The target was an Asp23/Gls24 family envelope stress response protein from an Anaerolineae bacterium. The site combined a helical face with neighboring strands and loops, offering a nanobody hydrophobic side chains, exposed backbone and several charges.

Target sequence: MDEHYEMPPGEVIIAPGVLVTIVAMTAQAQPGVLRLSPRTPSPGLGRIRPRGATAEGLRIDLLDDGAVLVEVHVIADPSARLQDLGKVLQTEITRALEHMAGTRVEAVNVFIDEVEFDGAELKS

Starting nanobody: QVQLVETGGGLVQPGGSLRLSCAASGFNIFFYAMGWARQVPGKGLEWVSYINGGGNARYQDSVKGRFTISRDNAKSTVYLQMNSLKPEDTAVYYCATADGLARGKRSGDSWGQGTQVTVSS

Here is the predicted structure of the unmutated complex.
Amino acid sequence: MDEHYEMPPGEVIIAPGVLVTIVAMTAQAQPGVLRLSPRTPSPGLGRIRPRGATAEGLRIDLLDDGAVLVEVHVIADPSARLQDLGKVLQTEITRALEHMAGTRVEAVNVFIDEVEFDGAELKS
Amino acid sequence: QVQLVETGGGLVQPGGSLRLSCAASGFNIFFYAMGWARQVPGKGLEWVSYINGGGNARYQDSVKGRFTISRDNAKSTVYLQMNSLKPEDTAVYYCATADGLARGKRSGDSWGQGTQVTVSS
Repeated sequence: MDEHYEMPPGEVIIAPGVLVTIVAMTAQAQPGVLRLSPRTPSPGLGRIRPRGATAEGLRIDLLDDGAVLVEVHVIADPSARLQDLGKVLQTEITRALEHMAGTRVEAVNVFIDEVEFDGAELKS
Repeated sequence: QVQLVETGGGLVQPGGSLRLSCAASGFNIFFYAMGWARQVPGKGLEWVSYINGGGNARYQDSVKGRFTISRDNAKSTVYLQMNSLKPEDTAVYYCATADGLARGKRSGDSWGQGTQVTVSS
């Protein structure tokens, strides 16, 4: 009998931190995104990582079936169409996670926390 | 331990150029918008520029077209190319996260020690 074996045995395990990196990469690449929002406490206060993974303005929760819930917080450019930016972020983050990691995405919750006008308006 | 170290300052004539570098350690700069502020003698601290992990950048109006911020995430380094320098660009330049820049004061884990830039004839 001829044995045909195309793939080695084993499994591929993708750490939740890799998923956070994919989301951060995708979000920051969008033209209307100025930066990820600093809605979390100072770095010292946010050092604990609960279920899934977190980073600046990002949270990924792992569900029981291996799917993920994504929260992403951004500060947007004033030229952006905010509803369109939100939809683009949802689409591109879902596509990136499914393509790069094979992860089913349950939801992408996009929070546009601020629109930042040219720096003088921030009352430094 | 978070550390930001600025280098590349110096004395330069008006119209000249300098390139500042900021070496970061103790955290992954990819997740943070990183940037520069400056302390002009006798004045307060003002932001200059910042850039997010994806390359989207912003500049204060007074430096637009003359300064270019960039980053190399693999080297954990941020750069500020300063061209067409003017005497009013004379300051101590600090590297920081964009959130530290927005607050306008130093925090122990978000700012470097600074590098002096002096523009004079």

Structures and binding verdicts alike came from computed predictions of the interface, with nothing measured. Numbering is sequential along each chain, not an antibody scheme.

Initially, the binder's CDR1 loop rested on the target's helix around Ala24, CDR2 followed the backbone from Gln28 to Leu34, and CDR3 met Arg35. A script chose the swaps, always applying them to the running best.

## Trial 1: Positions 98 and 107

Changing alanine 98 to valine and serine 107 to threonine, both in CDR3, was predicted to be harmful. Ala98 had grazed the target's Arg35, while Ser107 had no regular partner. Branched valine may have crowded that arginine, but the variant could not be placed reliably, leaving the cause uncertain.

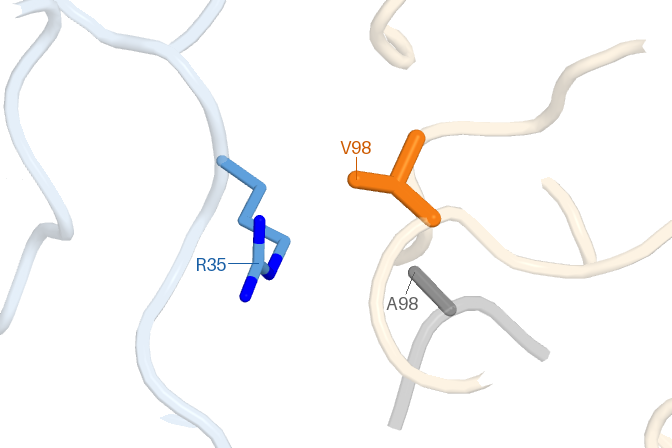
Alanine 98 to valine beside target Arg35, with the old side chain gray, the new one orange and the target blue. Only one of the repeated predictions is pictured each time, with dashes for its possible hydrogen bonds; the text counts only contacts that most of the models share.

## Trial 2: Positions 32, 33 and 56

With tyrosine 32 to phenylalanine, alanine 33 to arginine and asparagine 56 to glutamine, the design came out far behind in the prediction. No dependable binding arrangement emerged. Tyr32 had rested against target Glu56, and Ala33 against Arg35, where another arginine could bring crowding and repulsion. Asn56 had hydrogen bonded to the target backbone at Gln28, Gln30 and Val33, a fit that longer glutamine might overshoot.

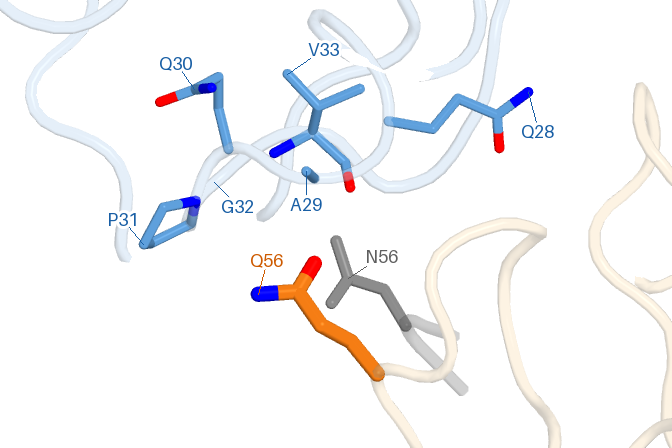
Asparagine 56 to glutamine, with the target stretch from Gln28 to Val33.

## Trial 3: Position 31 and the CDR2 turn

The swaps were phenylalanine 31 to leucine, glycine 53 to alanine, glycine 54 to isoleucine and asparagine 56 to glycine. Their predicted effect was strongly negative. Phe31 had covered target Val20, Thr21, Ala24 and Ala55, while Gly53 and Asn56 hydrogen bonded around Gln28. Removing the ring or reshaping the turn could explain why the variant found no convincing fit.

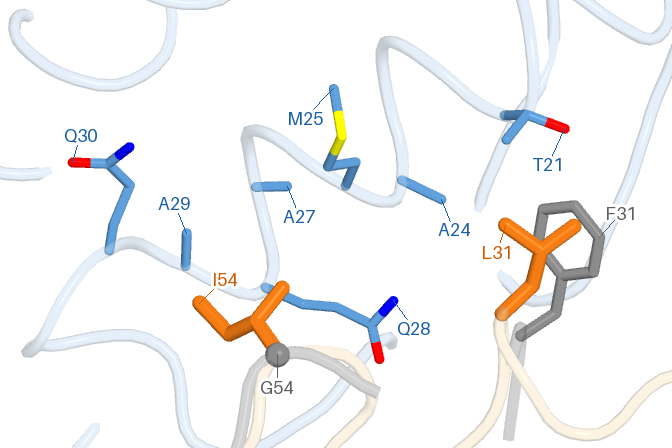
Phenylalanine 31 to leucine and glycine 54 to isoleucine, overlaid on the earlier pose near target Thr21, Ala24 and Gln28.

## Trial 4: Positions 28, 58 and 101

Together, asparagine 28 to glutamate, arginine 58 to lysine and leucine 101 to isoleucine were expected to enhance affinity. All three entered the running best.

Only position 58, in CDR2, had steady target contacts. Arginine had formed salt bridges with Glu116 and Asp118; the shorter lysine paired with Asp77 instead and stayed against Leu34. Elsewhere, the binder's Phe30 gained contact with target Thr21, and Ala98 settled against target Arg35 as Tyr50 stopped leaning on it. Lysine may have suited this acidic patch better, though its contribution was not isolated.

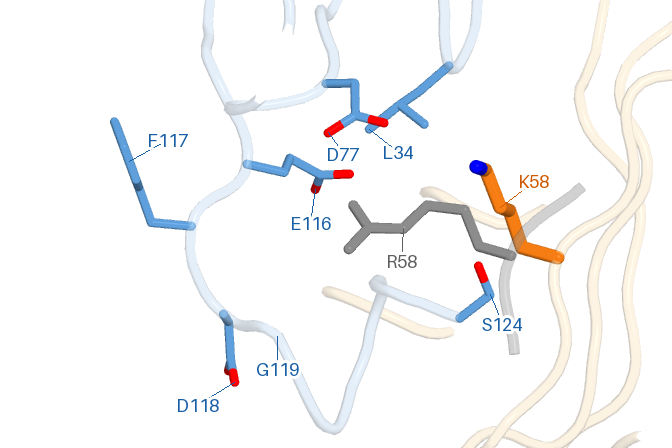
Arginine 58 to lysine among target Leu34, Asp77, Glu116 and Asp118.

## Trial 5: Positions 30, 32 and 52

A variant carrying phenylalanine 30 to tryptophan, tyrosine 32 to arginine and asparagine 52 to tyrosine was expected to be a much weaker binder. Its placement was unresolved. Phe30 had lain along the target helix, Tyr32 against Glu56, and Asn52 had hydrogen bonded to the backbone of target Gln28 and Leu34. Bulky rings may not have fitted the spaces at 30 and 52.

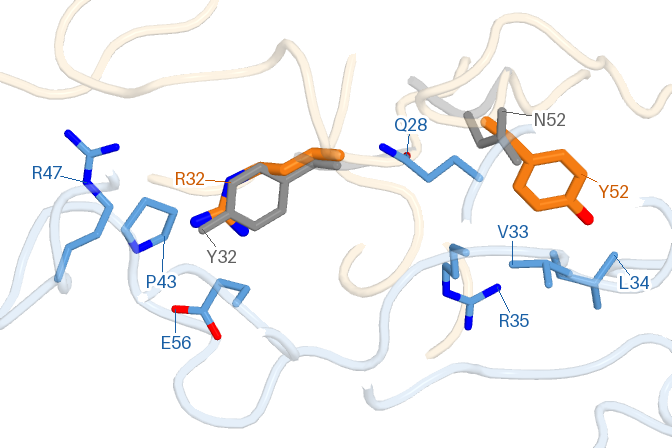
Asparagine 52 to tyrosine and tyrosine 32 to arginine, overlaid on the earlier pose near target Gln28, Leu34 and Glu56.

## Trial 6: Positions 26 and 58

Swapping glycine 26 to glutamate and lysine 58 to leucine was predicted to be very harmful. Gly26 had no lasting contact, whereas Lys58 had touched target Leu34 and paired with Asp77. Leucine cannot form that salt bridge, a plausible reason why no credible complex emerged, although replacing glycine could also have strained CDR1.

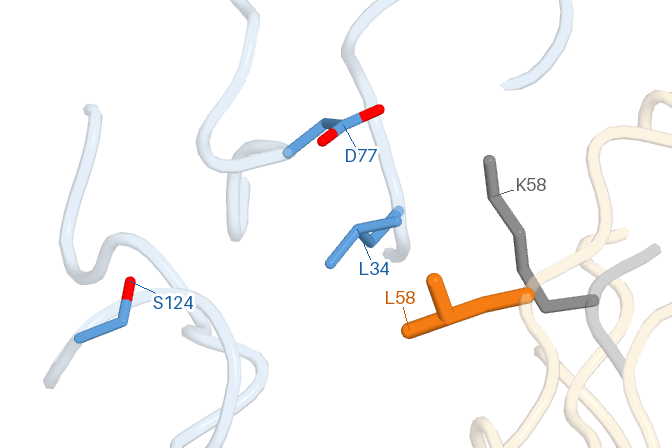
Lysine 58 to leucine, with target Leu34, Asp77 and Ser124.

## Trial 7: Positions 27, 32 and 50

Phenylalanine 27 to histidine, tyrosine 32 to phenylalanine and tyrosine 50 to methionine were predicted to be harmless but brought no clear gain, so none was kept. Position 27 stayed off the interface, Phe32 only brushed target Glu56, and Met50 lost the contact that Tyr50 then had with target Leu122. Neither tyrosine seemed essential here, which suggested that the other swaps mattered more in trial 2.

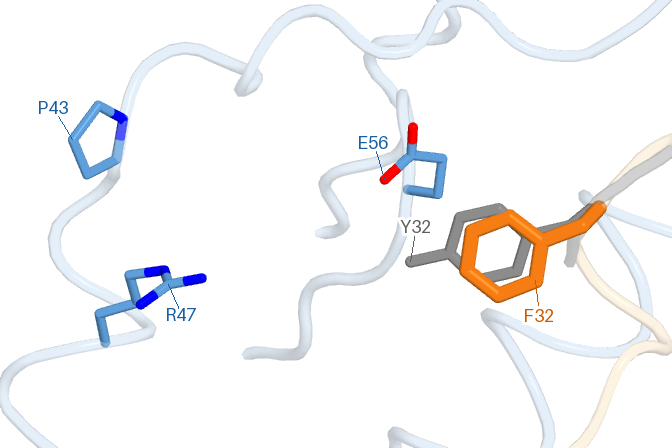
Tyrosine 32 to phenylalanine near target Pro43, Arg47 and Glu56.

## Trial 8: Positions 50, 52 and 54

In CDR2, tyrosine 50 to threonine, asparagine 52 to arginine and glycine 54 to proline were expected to reduce affinity sharply. The binder had no trustworthy position afterward. Long arginine probably could not reproduce Asn52's hydrogen bonds to the target backbone, and proline may have distorted the turn beside target Gln28 and Ala29.

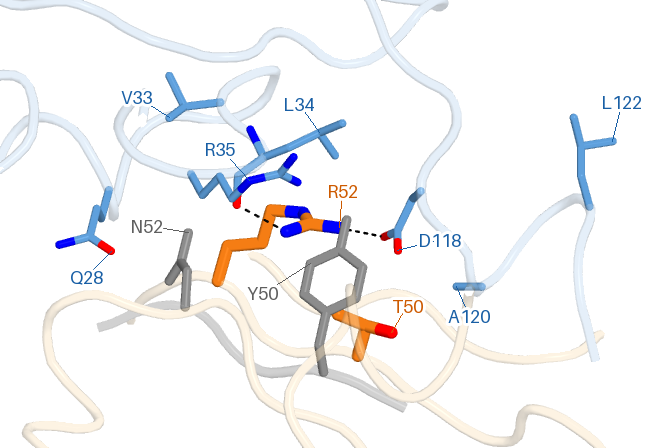
Asparagine 52 to arginine and tyrosine 50 to threonine, with target Gln28, Leu34, Arg35 and Leu122.

## Trial 9: Four swaps in CDR3

This trial combined isoleucine 101 to leucine, alanine 102 to arginine, arginine 103 to serine and serine 107 to aspartate. It came out ahead in the prediction and became the running best, restoring the original Leu101.

Ala102 had only skimmed target Leu122, but Arg102 lay against Glu116 and formed a salt bridge with it. Leu101 and Ser103 lightly touched target Leu122 and Lys123, respectively, and Asp107 had no steady partner. A long positive side chain reaching the acidic patch was the likeliest contributor, though the swaps were never separated.

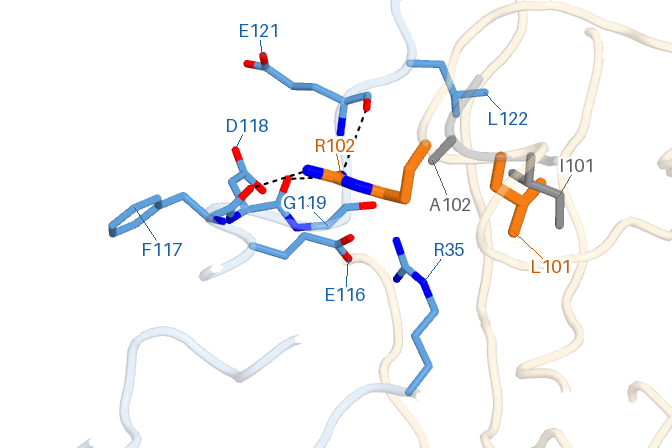
Alanine 102 to arginine and isoleucine 101 to leucine, with target Arg35, Glu116 and Leu122.

## Trial 10: Positions 102 and 104

For arginine 102 to serine and glycine 104 to serine, the predicted effect was negative. Ser102 hydrogen bonded to target Arg35 but gave up the Glu116 salt bridge, and position 104 lost a faint contact with target Lys123. The new hydrogen bond apparently did not make up for the lost charge pair.

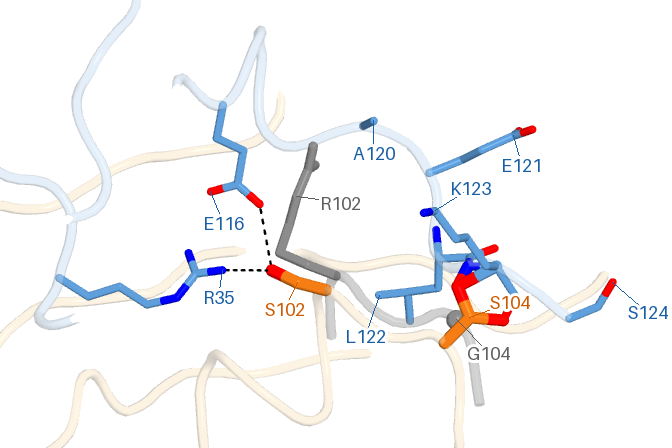
Arginine 102 to serine and glycine 104 to serine, near target Arg35, Glu116 and Lys123.

## Trial 11: Positions 30, 50 and 98

Phenylalanine 30 to histidine, tyrosine 50 to lysine and alanine 98 to glutamine put the design far behind in the prediction. Its binding geometry was uncertain. Histidine is more polar than Phe30, which had covered target Thr21, Ala24 and Met25. Tyr50 had by now hydrogen bonded to target Glu116, and little Ala98 sat against Arg35, where glutamine might lack room. Any of these could have mattered.

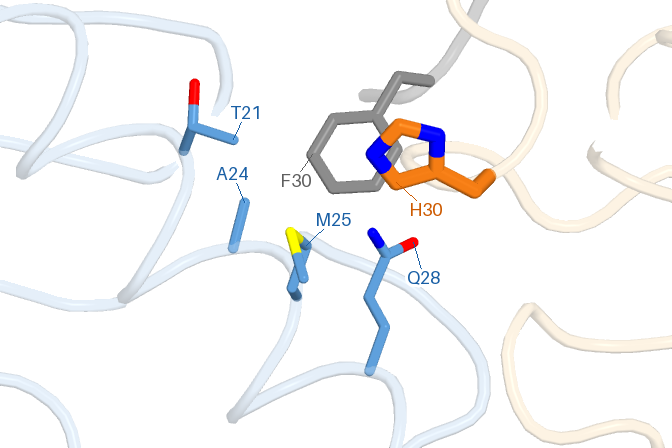
Phenylalanine 30 to histidine, with target Thr21, Ala24, Met25 and Gln28.

## Trial 12: Charges at 54, 99 and 102

Glycine 54 to aspartate, aspartate 99 to histidine and arginine 102 to lysine had a large negative predicted effect. No reliable complex was modelled. Asp99 had formed a salt bridge with target Arg35 and touched Pro38, despite lying near the like charge of Glu56. Since lysine preserved the charge at 102, losing that bridge or the flexible Gly54 seemed a likelier cause.

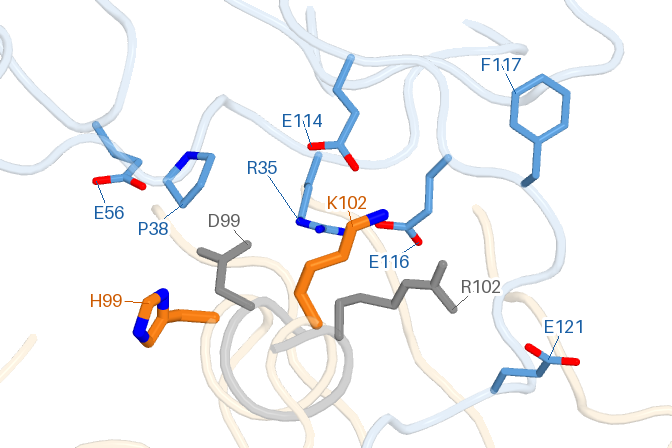
Arginine 102 to lysine and aspartate 99 to histidine, overlaid on the earlier pose near target Arg35, Glu56 and Glu116.

## Trial 13: Rings at 54, 99 and 102

The same positions then changed differently: glycine 54 to proline, aspartate 99 to tyrosine and arginine 102 to proline. The result was expected to be a far weaker binder. It lacked the charges that had paired with target Arg35 and Glu116, and its prolines constrained both loops. Either factor might explain its lack of a settled position.

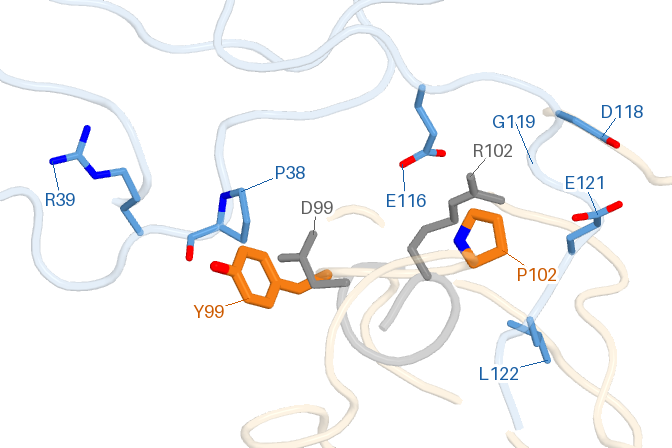
Arginine 102 to proline and aspartate 99 to tyrosine, overlaid on the earlier pose near target Pro38 and Glu116.

## Trial 14: Positions 99, 101 and 103

Changing aspartate 99 to proline, leucine 101 to phenylalanine and serine 103 to asparagine was predicted to be highly harmful. The new contacts could not be read reliably. Leu101 and Ser103 had made only glancing contacts, so suspicion fell again on losing Asp99's bridge to target Arg35, or on proline bending CDR3.

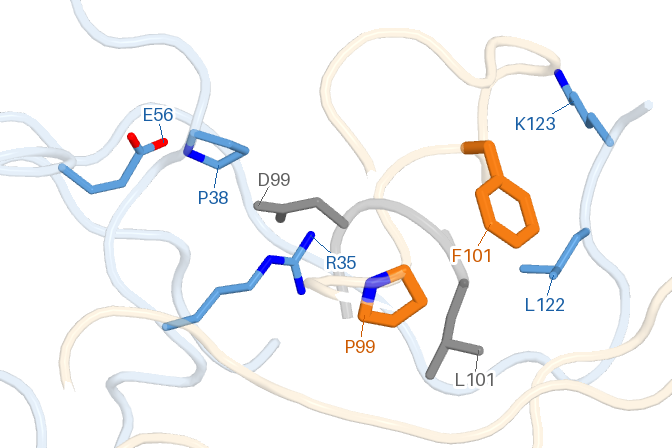
Aspartate 99 to proline and leucine 101 to phenylalanine, with target Arg35, Pro38 and Leu122.

## Trial 15: Positions 30, 32 and 102

Phenylalanine 30 to leucine, tyrosine 32 to valine and arginine 102 to valine were expected to reduce affinity. Leu30 still met target Thr21, Met25 and Gln28 but lost Ala24. Val32 no longer reached Glu56, and Val102 merely brushed Arg35 and Glu116. The binder's Tyr50, Asn56 and Asp99 also lost contacts with target Glu116, Val33 and Pro38, respectively, suggesting that the smaller side chains loosened the wider interface.

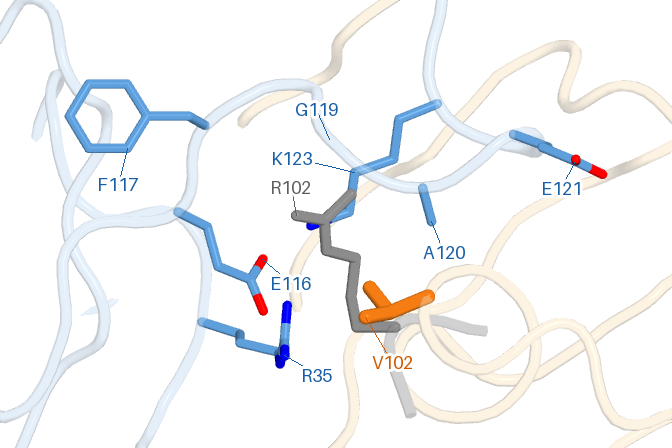
Arginine 102 to valine, near target Arg35, Glu116 and Phe117.

## Trial 16: Positions 100 and 105

Glycine 100 to serine and lysine 105 to arginine were predicted to be helpful, and both joined the running best. Neither CDR3 position touched the target steadily before or after, so the contacts did not explain the gain. Serine may have made the loop less flexible, but that is conjecture.

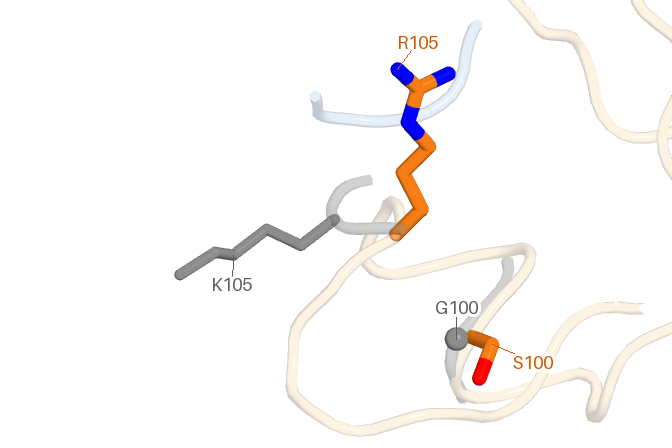
Lysine 105 to arginine and glycine 100 to serine, with no target residue close enough to draw.

## Trial 17: Positions 33, 58, 104 and 109

With alanine 33 to glycine, lysine 58 to arginine, glycine 104 to serine and aspartate 109 to asparagine, the predicted effect was strongly negative. The variant had no well-defined placement. Gly33 lacked the methyl group that had met target Arg35, while Lys58 had by then bridged both Asp77 and Asp118. The starting design had accommodated Arg58, so that reversal alone might not explain so large a drop.

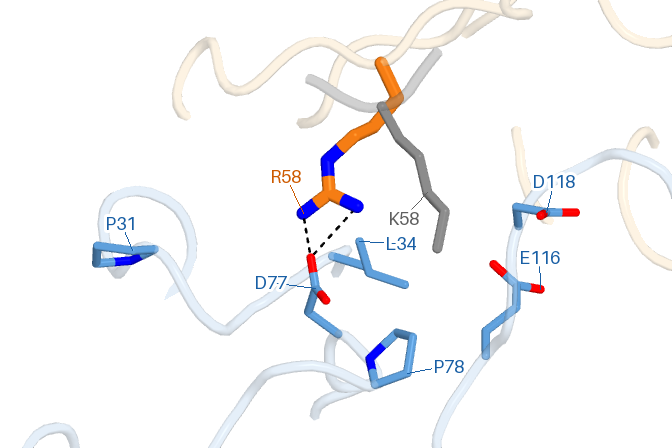
Lysine 58 to arginine among target Leu34, Asp77, Glu116 and Asp118.

## Trial 18: Positions 56 and 58

Pairing asparagine 56 to phenylalanine with lysine 58 to arginine was expected to reduce affinity greatly. No convincing arrangement was found. Phenylalanine's side chain cannot hydrogen bond to the target backbone at Gln28, Gln30 and Val33, making it a natural suspect, although arginine may also have disturbed the salt bridges at 58.

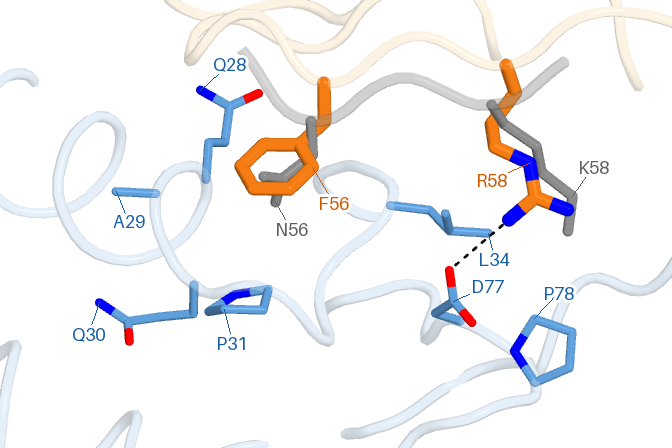
Lysine 58 to arginine and asparagine 56 to phenylalanine, with target Gln28, Gln30, Leu34 and Asp77.

## The resulting design

The overall best came from trial 16 and finished far ahead of the start in the prediction, with a moderately confident modelled interface. Its new residues were Glu28, Lys58, Ser100, Arg102, Ser103, Arg105 and Asp107.

Final nanobody: QVQLVETGGGLVQPGGSLRLSCAASGFEIFFYAMGWARQVPGKGLEWVSYINGGGNAKYQDSVKGRFTISRDNAKSTVYLQMNSLKPEDTAVYYCATADSLRSGRRDGDSWGQGTQVTVSS

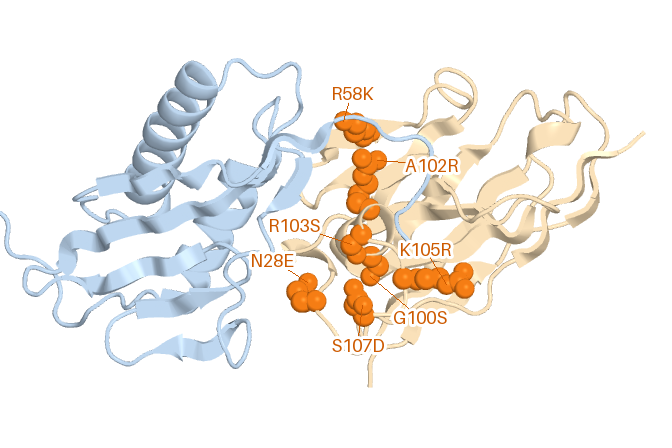
The final complex, with the target pale blue, the binder pale orange and side chains that differ from the start as orange spheres.

The predictions favored aromatic side chains at binder positions 30 and 31, covering the target helix around Ala24. In CDR2 they favored short amides, Asn52 and Asn56, hydrogen bonding to exposed target backbone on either side of a glycine-rich turn. Around target Arg35, they favored small alanines at 33 and 98 and a negative charge at 99. The target's acidic patch was best matched by Lys58, reaching Asp77 and Asp118, and Arg102, reaching Glu116 and the backbone of Phe117.

Because swaps always came in groups, these preferences remain inferences. Phenylalanine at 32 and methionine at 50 appeared tolerable. The predictions went against designs that put bulk or proline into the CDR2 turn, enlarged the alanines beside target Arg35, or removed the charges at binder positions 58, 99 and 102.